Nanobody variants against a bacterial EVE domain-containing protein

The target is a bacterial EVE domain-containing protein: MNYWLLKTEPETFSWADLARDKKASWDGVRNFKARSNLKAMKKGDWAFIYHTGDEKSVVGIAEVAKEFYPEPKDPDWVQVDLKPVRPLAAPVSLATIKADKTLAEMILVKVARLSVQPVKAEEFNRIVHLSEK

The starting nanobody, numbered sequentially rather than by an antibody scheme, is: EVQLVESGGGLVQPGGSLTLSCAASGFTFSKYRMAWYRQAPGKKRELVAAITRGGDTDYMDSVKGRFTISRDNAKNSVYLQMNSLRAEDTAVYYCARFRIGNIDDLSWGQGTLVTVSS

The predicted pose of the binder on its target:
Amino acid sequence: MNYWLLKTEPETFSWADLARDKKASWDGVRNFKARSNLKAMKKGDWAFIYHTGDEKSVVGIAEVAKEFYPEPKDPDWVQVDLKPVRPLAAPVSLATIKADKTLAEMILVKVARLSVQPVKAEEFNRIVHLSEK
Amino acid sequence: EVQLVESGGGLVQPGGSLTLSCAASGFTFSKYRMAWYRQAPGKKRELVAAITRGGDTDYMDSVKGRFTISRDNAKNSVYLQMNSLRAEDTAVYYCARFRIGNIDDLSWGQGTLVTVSS
């Protein structure tokens, strides 16, 4: 099982929307590295949902339900299907993550503009732990 | 009605420069990510550059260091500065809007022709 983090503007598509709908096609990614990361996702992998903007927080966990396939309107770009796993016990802010020494090398901390990124297992577990405090 | 109107195309010599503009209307411009696509004769439309709501940019490899995408949310406009133009940059250039998680919002303008020829 691999772990990921997906950034979204919550006013466009939020964790609450994913949880309500029980599924989503994660599309609209237009960063070349993020596209490569989508192509690397496997069915059953888990992904954090991160709300950008004013929230700047990890809020929920999704599972890859279907591996990458072409977007209908722009087939050079790809989408994956997600289903909700569960919300975090409490949101974990970017500020909290940046303050944690064990997360210092996390891509979210090091690379500000990557909307689809891998997360190491120890980083994933640490963020879940932080949400439970 | 969503409208994306490109301008600034024309004929230019290799090594030359052009600035493309796109005027947007019919939607809340600042809530959208923007991109430039191009389509050369006989080829499919391809992404050239993209810019987030906050101004973070990404480019296809062949234009990195030569092209710059920018946006002005106050003017509902997006720009493409093209420098060091090459013959292979000849295409119709399209402005596009998009958002993550909402494929139905992807749309393009009518395009502006850029011809790079001696």

All structures and binding changes here are computed predictions, not experimental observations.

The first mutant, with the starting nanobody as its template, is Ile100Arg in CDR3, where the isoleucine rests against the target's Trp26. Predicted binding is far weaker. No reliable bound arrangement emerges, perhaps because a long, positively charged side chain fits poorly near the target's Trp26 and Lys7.

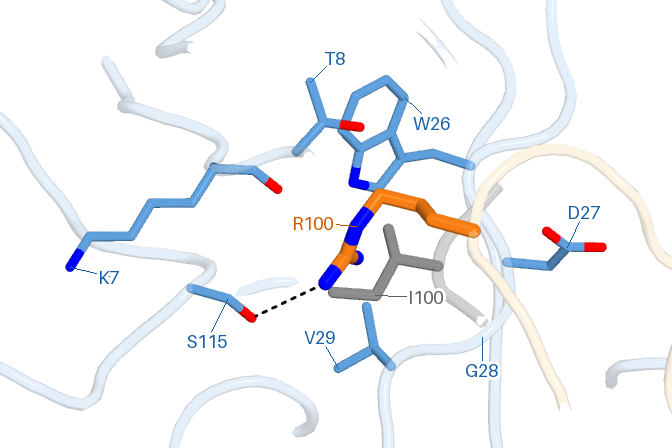
Ile100Arg near target Lys7, Trp26 and Asp27, with the old side chain in gray, the new one in orange and target residues in blue. In every panel, a dashed line is a polar contact in that particular model; the text follows the consensus of the predictions, so the two can differ.

Arg53His changes a CDR2 arginine that lies against the target's Glu9 and forms a salt bridge with its Glu11. Predicted affinity decreases. Histidine hydrogen-bonds to Glu9, but the salt bridge goes, as does the contact between binder Trp108 and target Lys73. This acidic loop probably prefers a full positive charge.

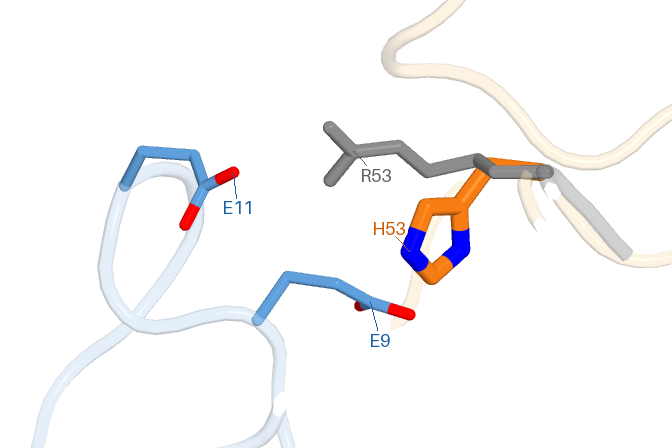
Arg53His beside target Glu9 and Glu11.

Gly101Leu adds a side chain to a CDR3 residue whose backbone hydrogen-bonds to the target's Asp27. The predicted effect is positive, and this mutant becomes the template. Leucine keeps those bonds and settles against target Phe13 and Trp26, likely helping by covering their aromatic surfaces. Elsewhere, binder Arg53 and Asp56 gain salt bridges to target Glu9 and Arg113 respectively, while binder Arg99 eases away from target Thr12 and binder Ile103 loses its backbone bond to Asp27.

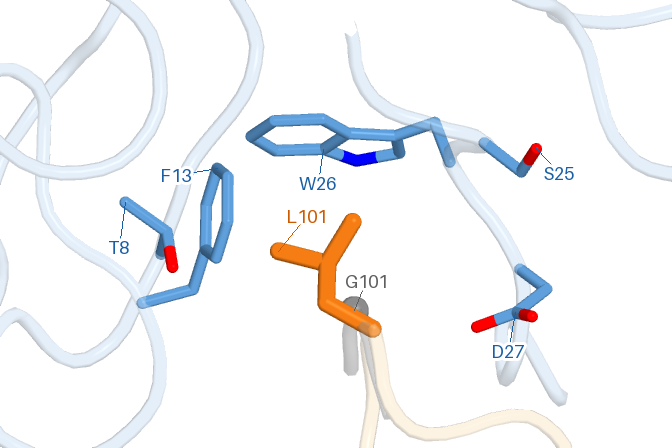
Gly101Leu with target Phe13, Trp26 and Asp27.

Asp58Ile replaces a CDR2 aspartate that sits against the target's Asn31 and hydrogen-bonds to both that residue and the backbone of Phe32. Predicted affinity decreases sharply. The mutant cannot be placed on the target with confidence, plausibly because a hydrocarbon side chain can make neither bond.

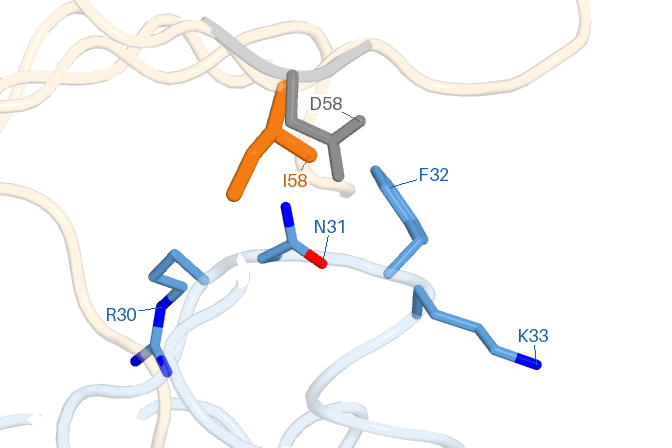
Asp58Ile, laid onto the template's pose, near target Asn31 and Phe32.

In CDR3, Leu106Asn alters a leucine that leans on the target's Lys73 and also bonds to it through the binder backbone. The predicted effect is strongly negative, and the mutant's position is uncertain. A short polar amide may be a poor partner for the hydrocarbon stem of that lysine.

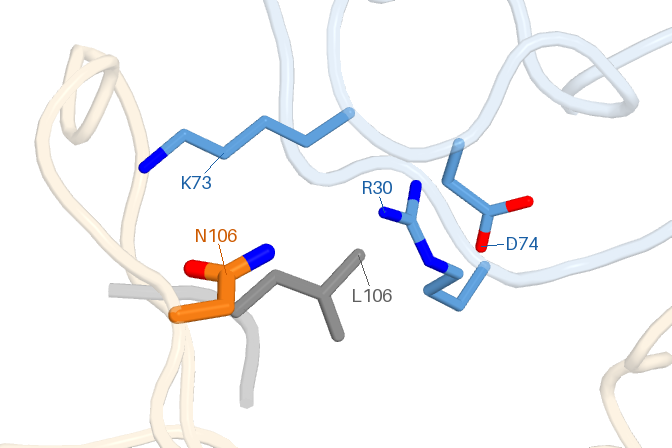
Leu106Asn among target Arg30, Lys73 and Asp74.

Asp58Thr returns to the aspartate bonded to target Asn31 and Phe32. Predicted binding is much weaker, with no dependable model of the complex. Threonine can form hydrogen bonds, so polarity alone appears insufficient here.

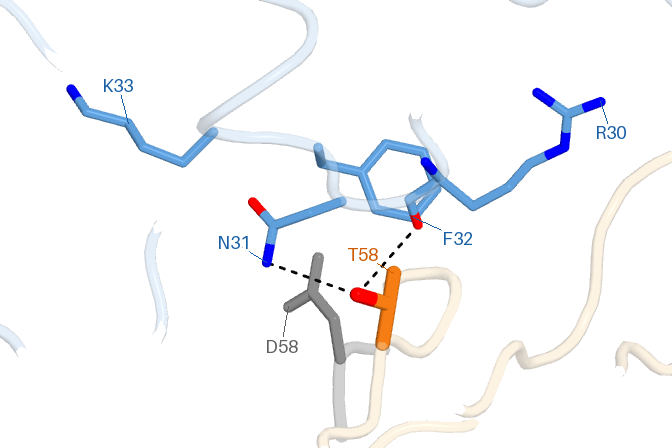
Asp58Thr beside target Arg30, Asn31 and Phe32.

Arg99Ser shortens a CDR3 arginine that only grazes the target's Gly28. There is a large decrease in predicted affinity, and no convincing binding mode remains. So faint a contact does not explain the loss. The arginine might support the shape of CDR3 or offset the target's nearby negative charges.

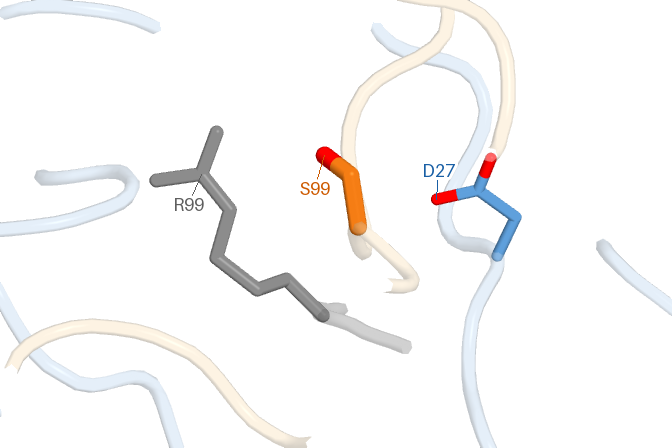
Arg99Ser with target Asp27.

Asp58Ser puts a small hydroxyl side chain in place of the carboxylate that engages target Asn31 and Phe32. Predicted binding is far weaker. Serine bonds to the backbone of target Arg30 instead, giving up the original contacts. Taken with isoleucine and threonine, this suggests that the site depends on aspartate's charge and hydrogen-bonding geometry.

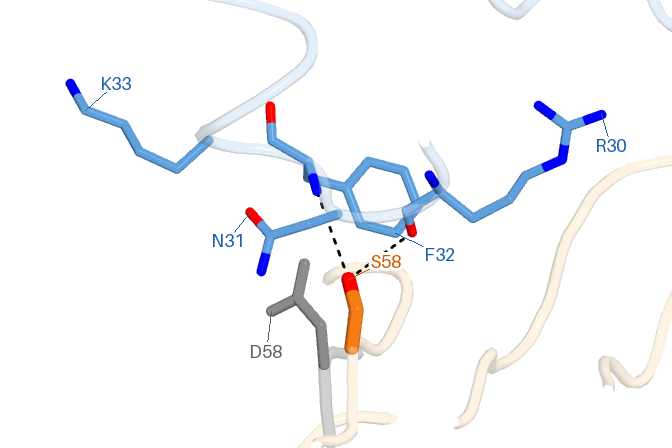
Asp58Ser next to target Arg30, Asn31 and Phe32.

Leu106Phe exchanges the leucine on target Lys73 for an aromatic residue. The predicted effect is negative. Phenylalanine touches both Lys73 and the neighboring Asp74, but the backbone hydrogen bond to Lys73 disappears. The bulkier ring may push the binder's backbone out of position.

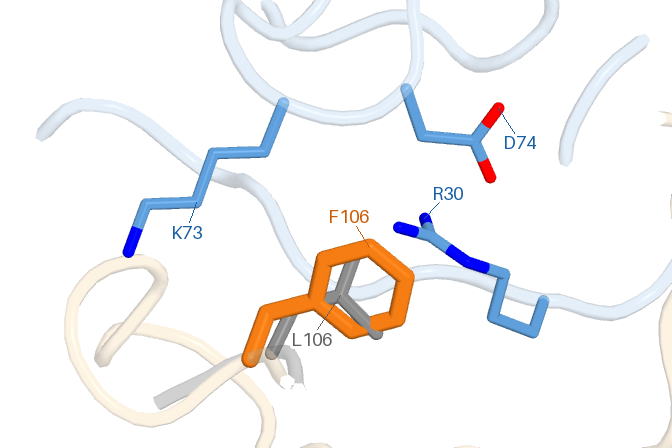
Leu106Phe with target Lys73 and Asp74.

In CDR1, Arg33His replaces an arginine that forms a salt bridge with the target's Glu9. Predicted affinity increases, and the swap joins Gly101Leu in the template. Histidine only brushes Glu9, and binder Phe98 loses its contact with target Gly28, so the contacts do not account for the gain. Possibly a second arginine is unnecessary when binder Arg53 already pairs with Glu9.

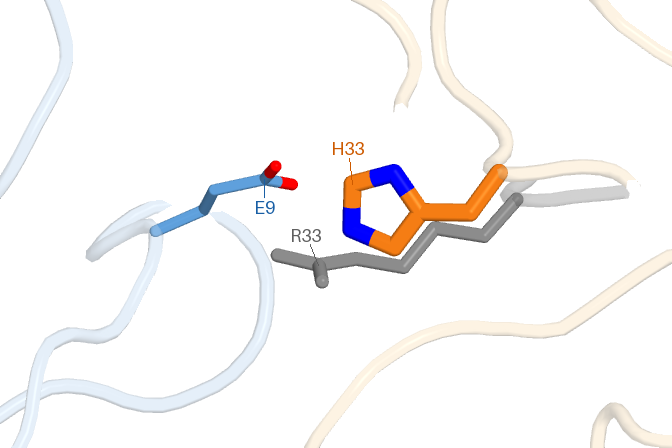
Arg33His beside target Glu9.

Arg99Phe places a ring where the template's arginine lightly touches target Thr12 and Gly28. Predicted binding is much weaker, and the model finds no trustworthy placement. Bulk alone apparently cannot supply what the arginine provides.

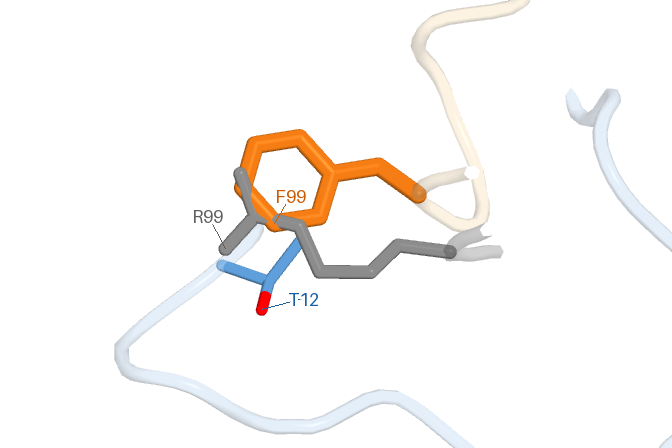
Arg99Phe near target Thr12.

Arg99Ser is next made on the template containing His33, where the arginine skims target Thr12 and Gly28. The predicted effect is again strongly negative, leaving the complex poorly defined. The preference for Arg99 therefore seems to hold with either arginine or histidine at binder position 33.

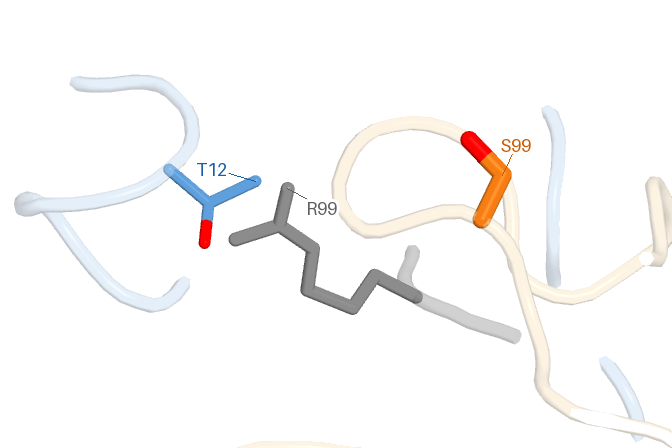
Arg99Ser, superimposed on the template's pose, near target Thr12.

Phe98His changes a CDR3 ring that lies against the target's Arg30. Predicted affinity decreases steeply, with no clear bound orientation. The smaller, more polar histidine probably offers a poorer surface for the arginine to rest on.

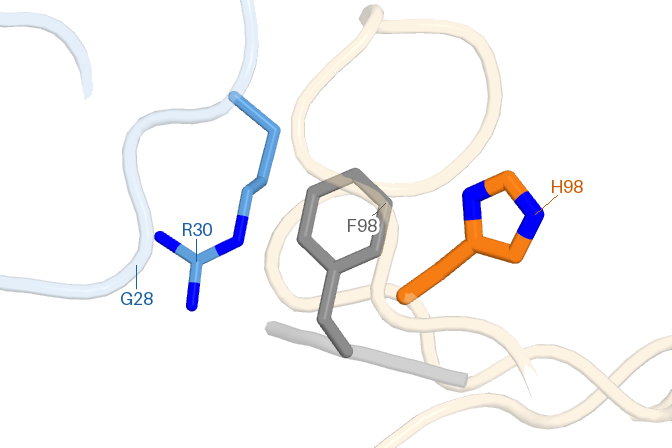
Phe98His with target Gly28 and Arg30.

Ile100Gln swaps an isoleucine that now makes only glancing contact with target Thr12 and the stretch from Trp26 to Val29. Predicted binding is stronger, and the mutant becomes the template. Glutamine hydrogen-bonds to the backbone of target Lys7. Its neutral amide likely reaches a polar partner that isoleucine cannot use, without the size and charge of the arginine tried on the starting nanobody.

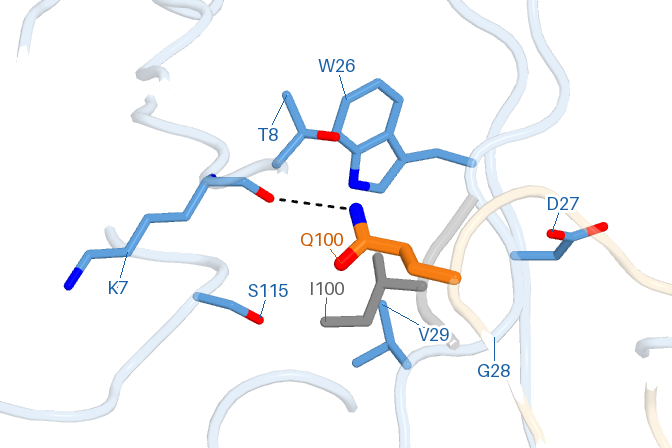
Ile100Gln among target Lys7, Trp26 and Val29.

Leu101Gly restores glycine where the leucine covers target Phe13 and Trp26 and bonds through its backbone to Asp27. The predicted effect is negative, so leucine stays. Glycine retains only the backbone-to-backbone bond with Asp27. Binder Arg99, Gln100 and Asn102 gain contacts with target Thr12, Val29 and Phe13 respectively, but binder Ile103 leaves target Asp27 and Glu71, and binder Asp104 loses its backbone bond to target Lys73. The leucine may thus help seat the rest of CDR3.

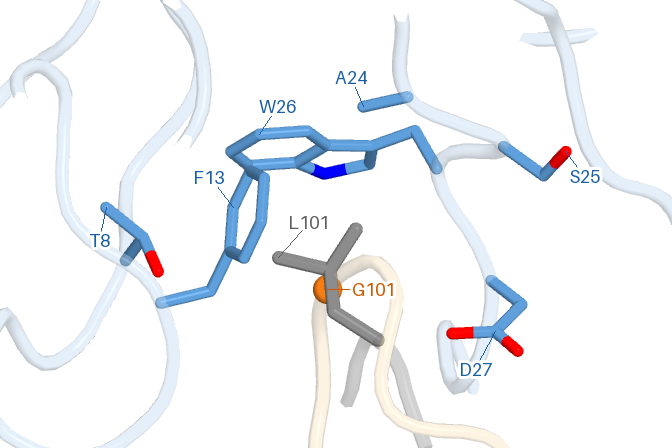
Leu101Gly with target Phe13, Trp26 and Asp27.

Asp56Pro alters a CDR2 aspartate that rests against the target's Arg113 and forms a salt bridge with it. Predicted affinity decreases. Proline still touches Arg113 but cannot pair with its charge, which is the likely cost, although a stiffer backbone could also contribute.

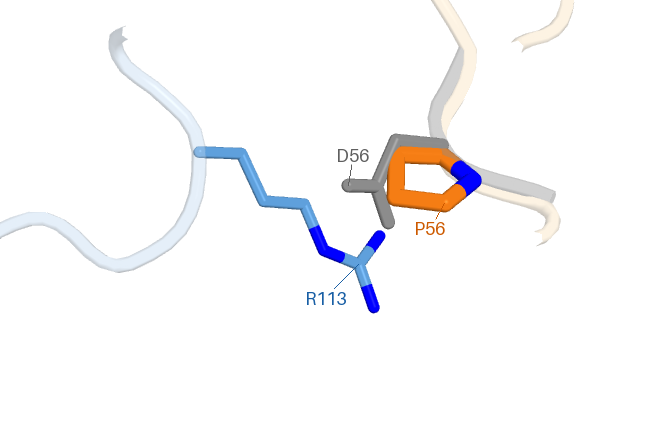
Asp56Pro beside target Arg113.

The best design overall carries Arg33His + Ile100Gln + Gly101Leu, with a confidently modelled interface and far stronger predicted binding than the start. Its sequence is: EVQLVESGGGLVQPGGSLTLSCAASGFTFSKYHMAWYRQAPGKKRELVAAITRGGDTDYMDSVKGRFTISRDNAKNSVYLQMNSLRAEDTAVYYCARFRQLNIDDLSWGQGTLVTVSS

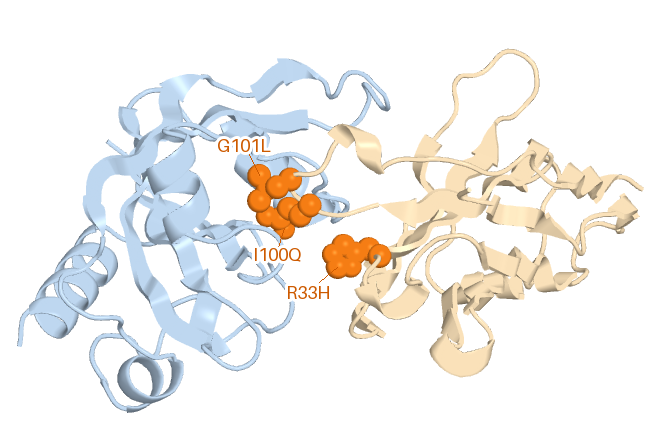
The whole final complex, with the target in pale blue, the binder in pale orange and the side chains that differ from the start as orange spheres.

Against this target, the predictions favor a CDR3 that combines nonpolar contact with well-placed hydrogen bonds. That means phenylalanine at 98 against target Arg30, a neutral amide at 100 reaching the backbone of target Lys7, and leucines at 101 and 106, the first over target Phe13 and Trp26 and the second along target Lys73. In CDR2 they favor charged side chains: Arg53 for target Glu9 and Glu11, Asp56 for target Arg113, and Asp58 for target Asn31 and the Phe32 backbone. They also prefer His33 and Arg99 in the binder, for reasons the contacts leave open. The binder's framework residues Tyr37, Lys44, Leu47, Met60 and Trp108 meet the target too, but no mutant tests them.

The swaps to avoid most, by these predictions, are replacing Asp58 or Arg99, putting a polar residue at 98 or 106, and placing arginine at 100. Giving up the charge at 53 or 56, enlarging 106 to phenylalanine or removing the side chain at 101 carries a smaller but clear predicted cost.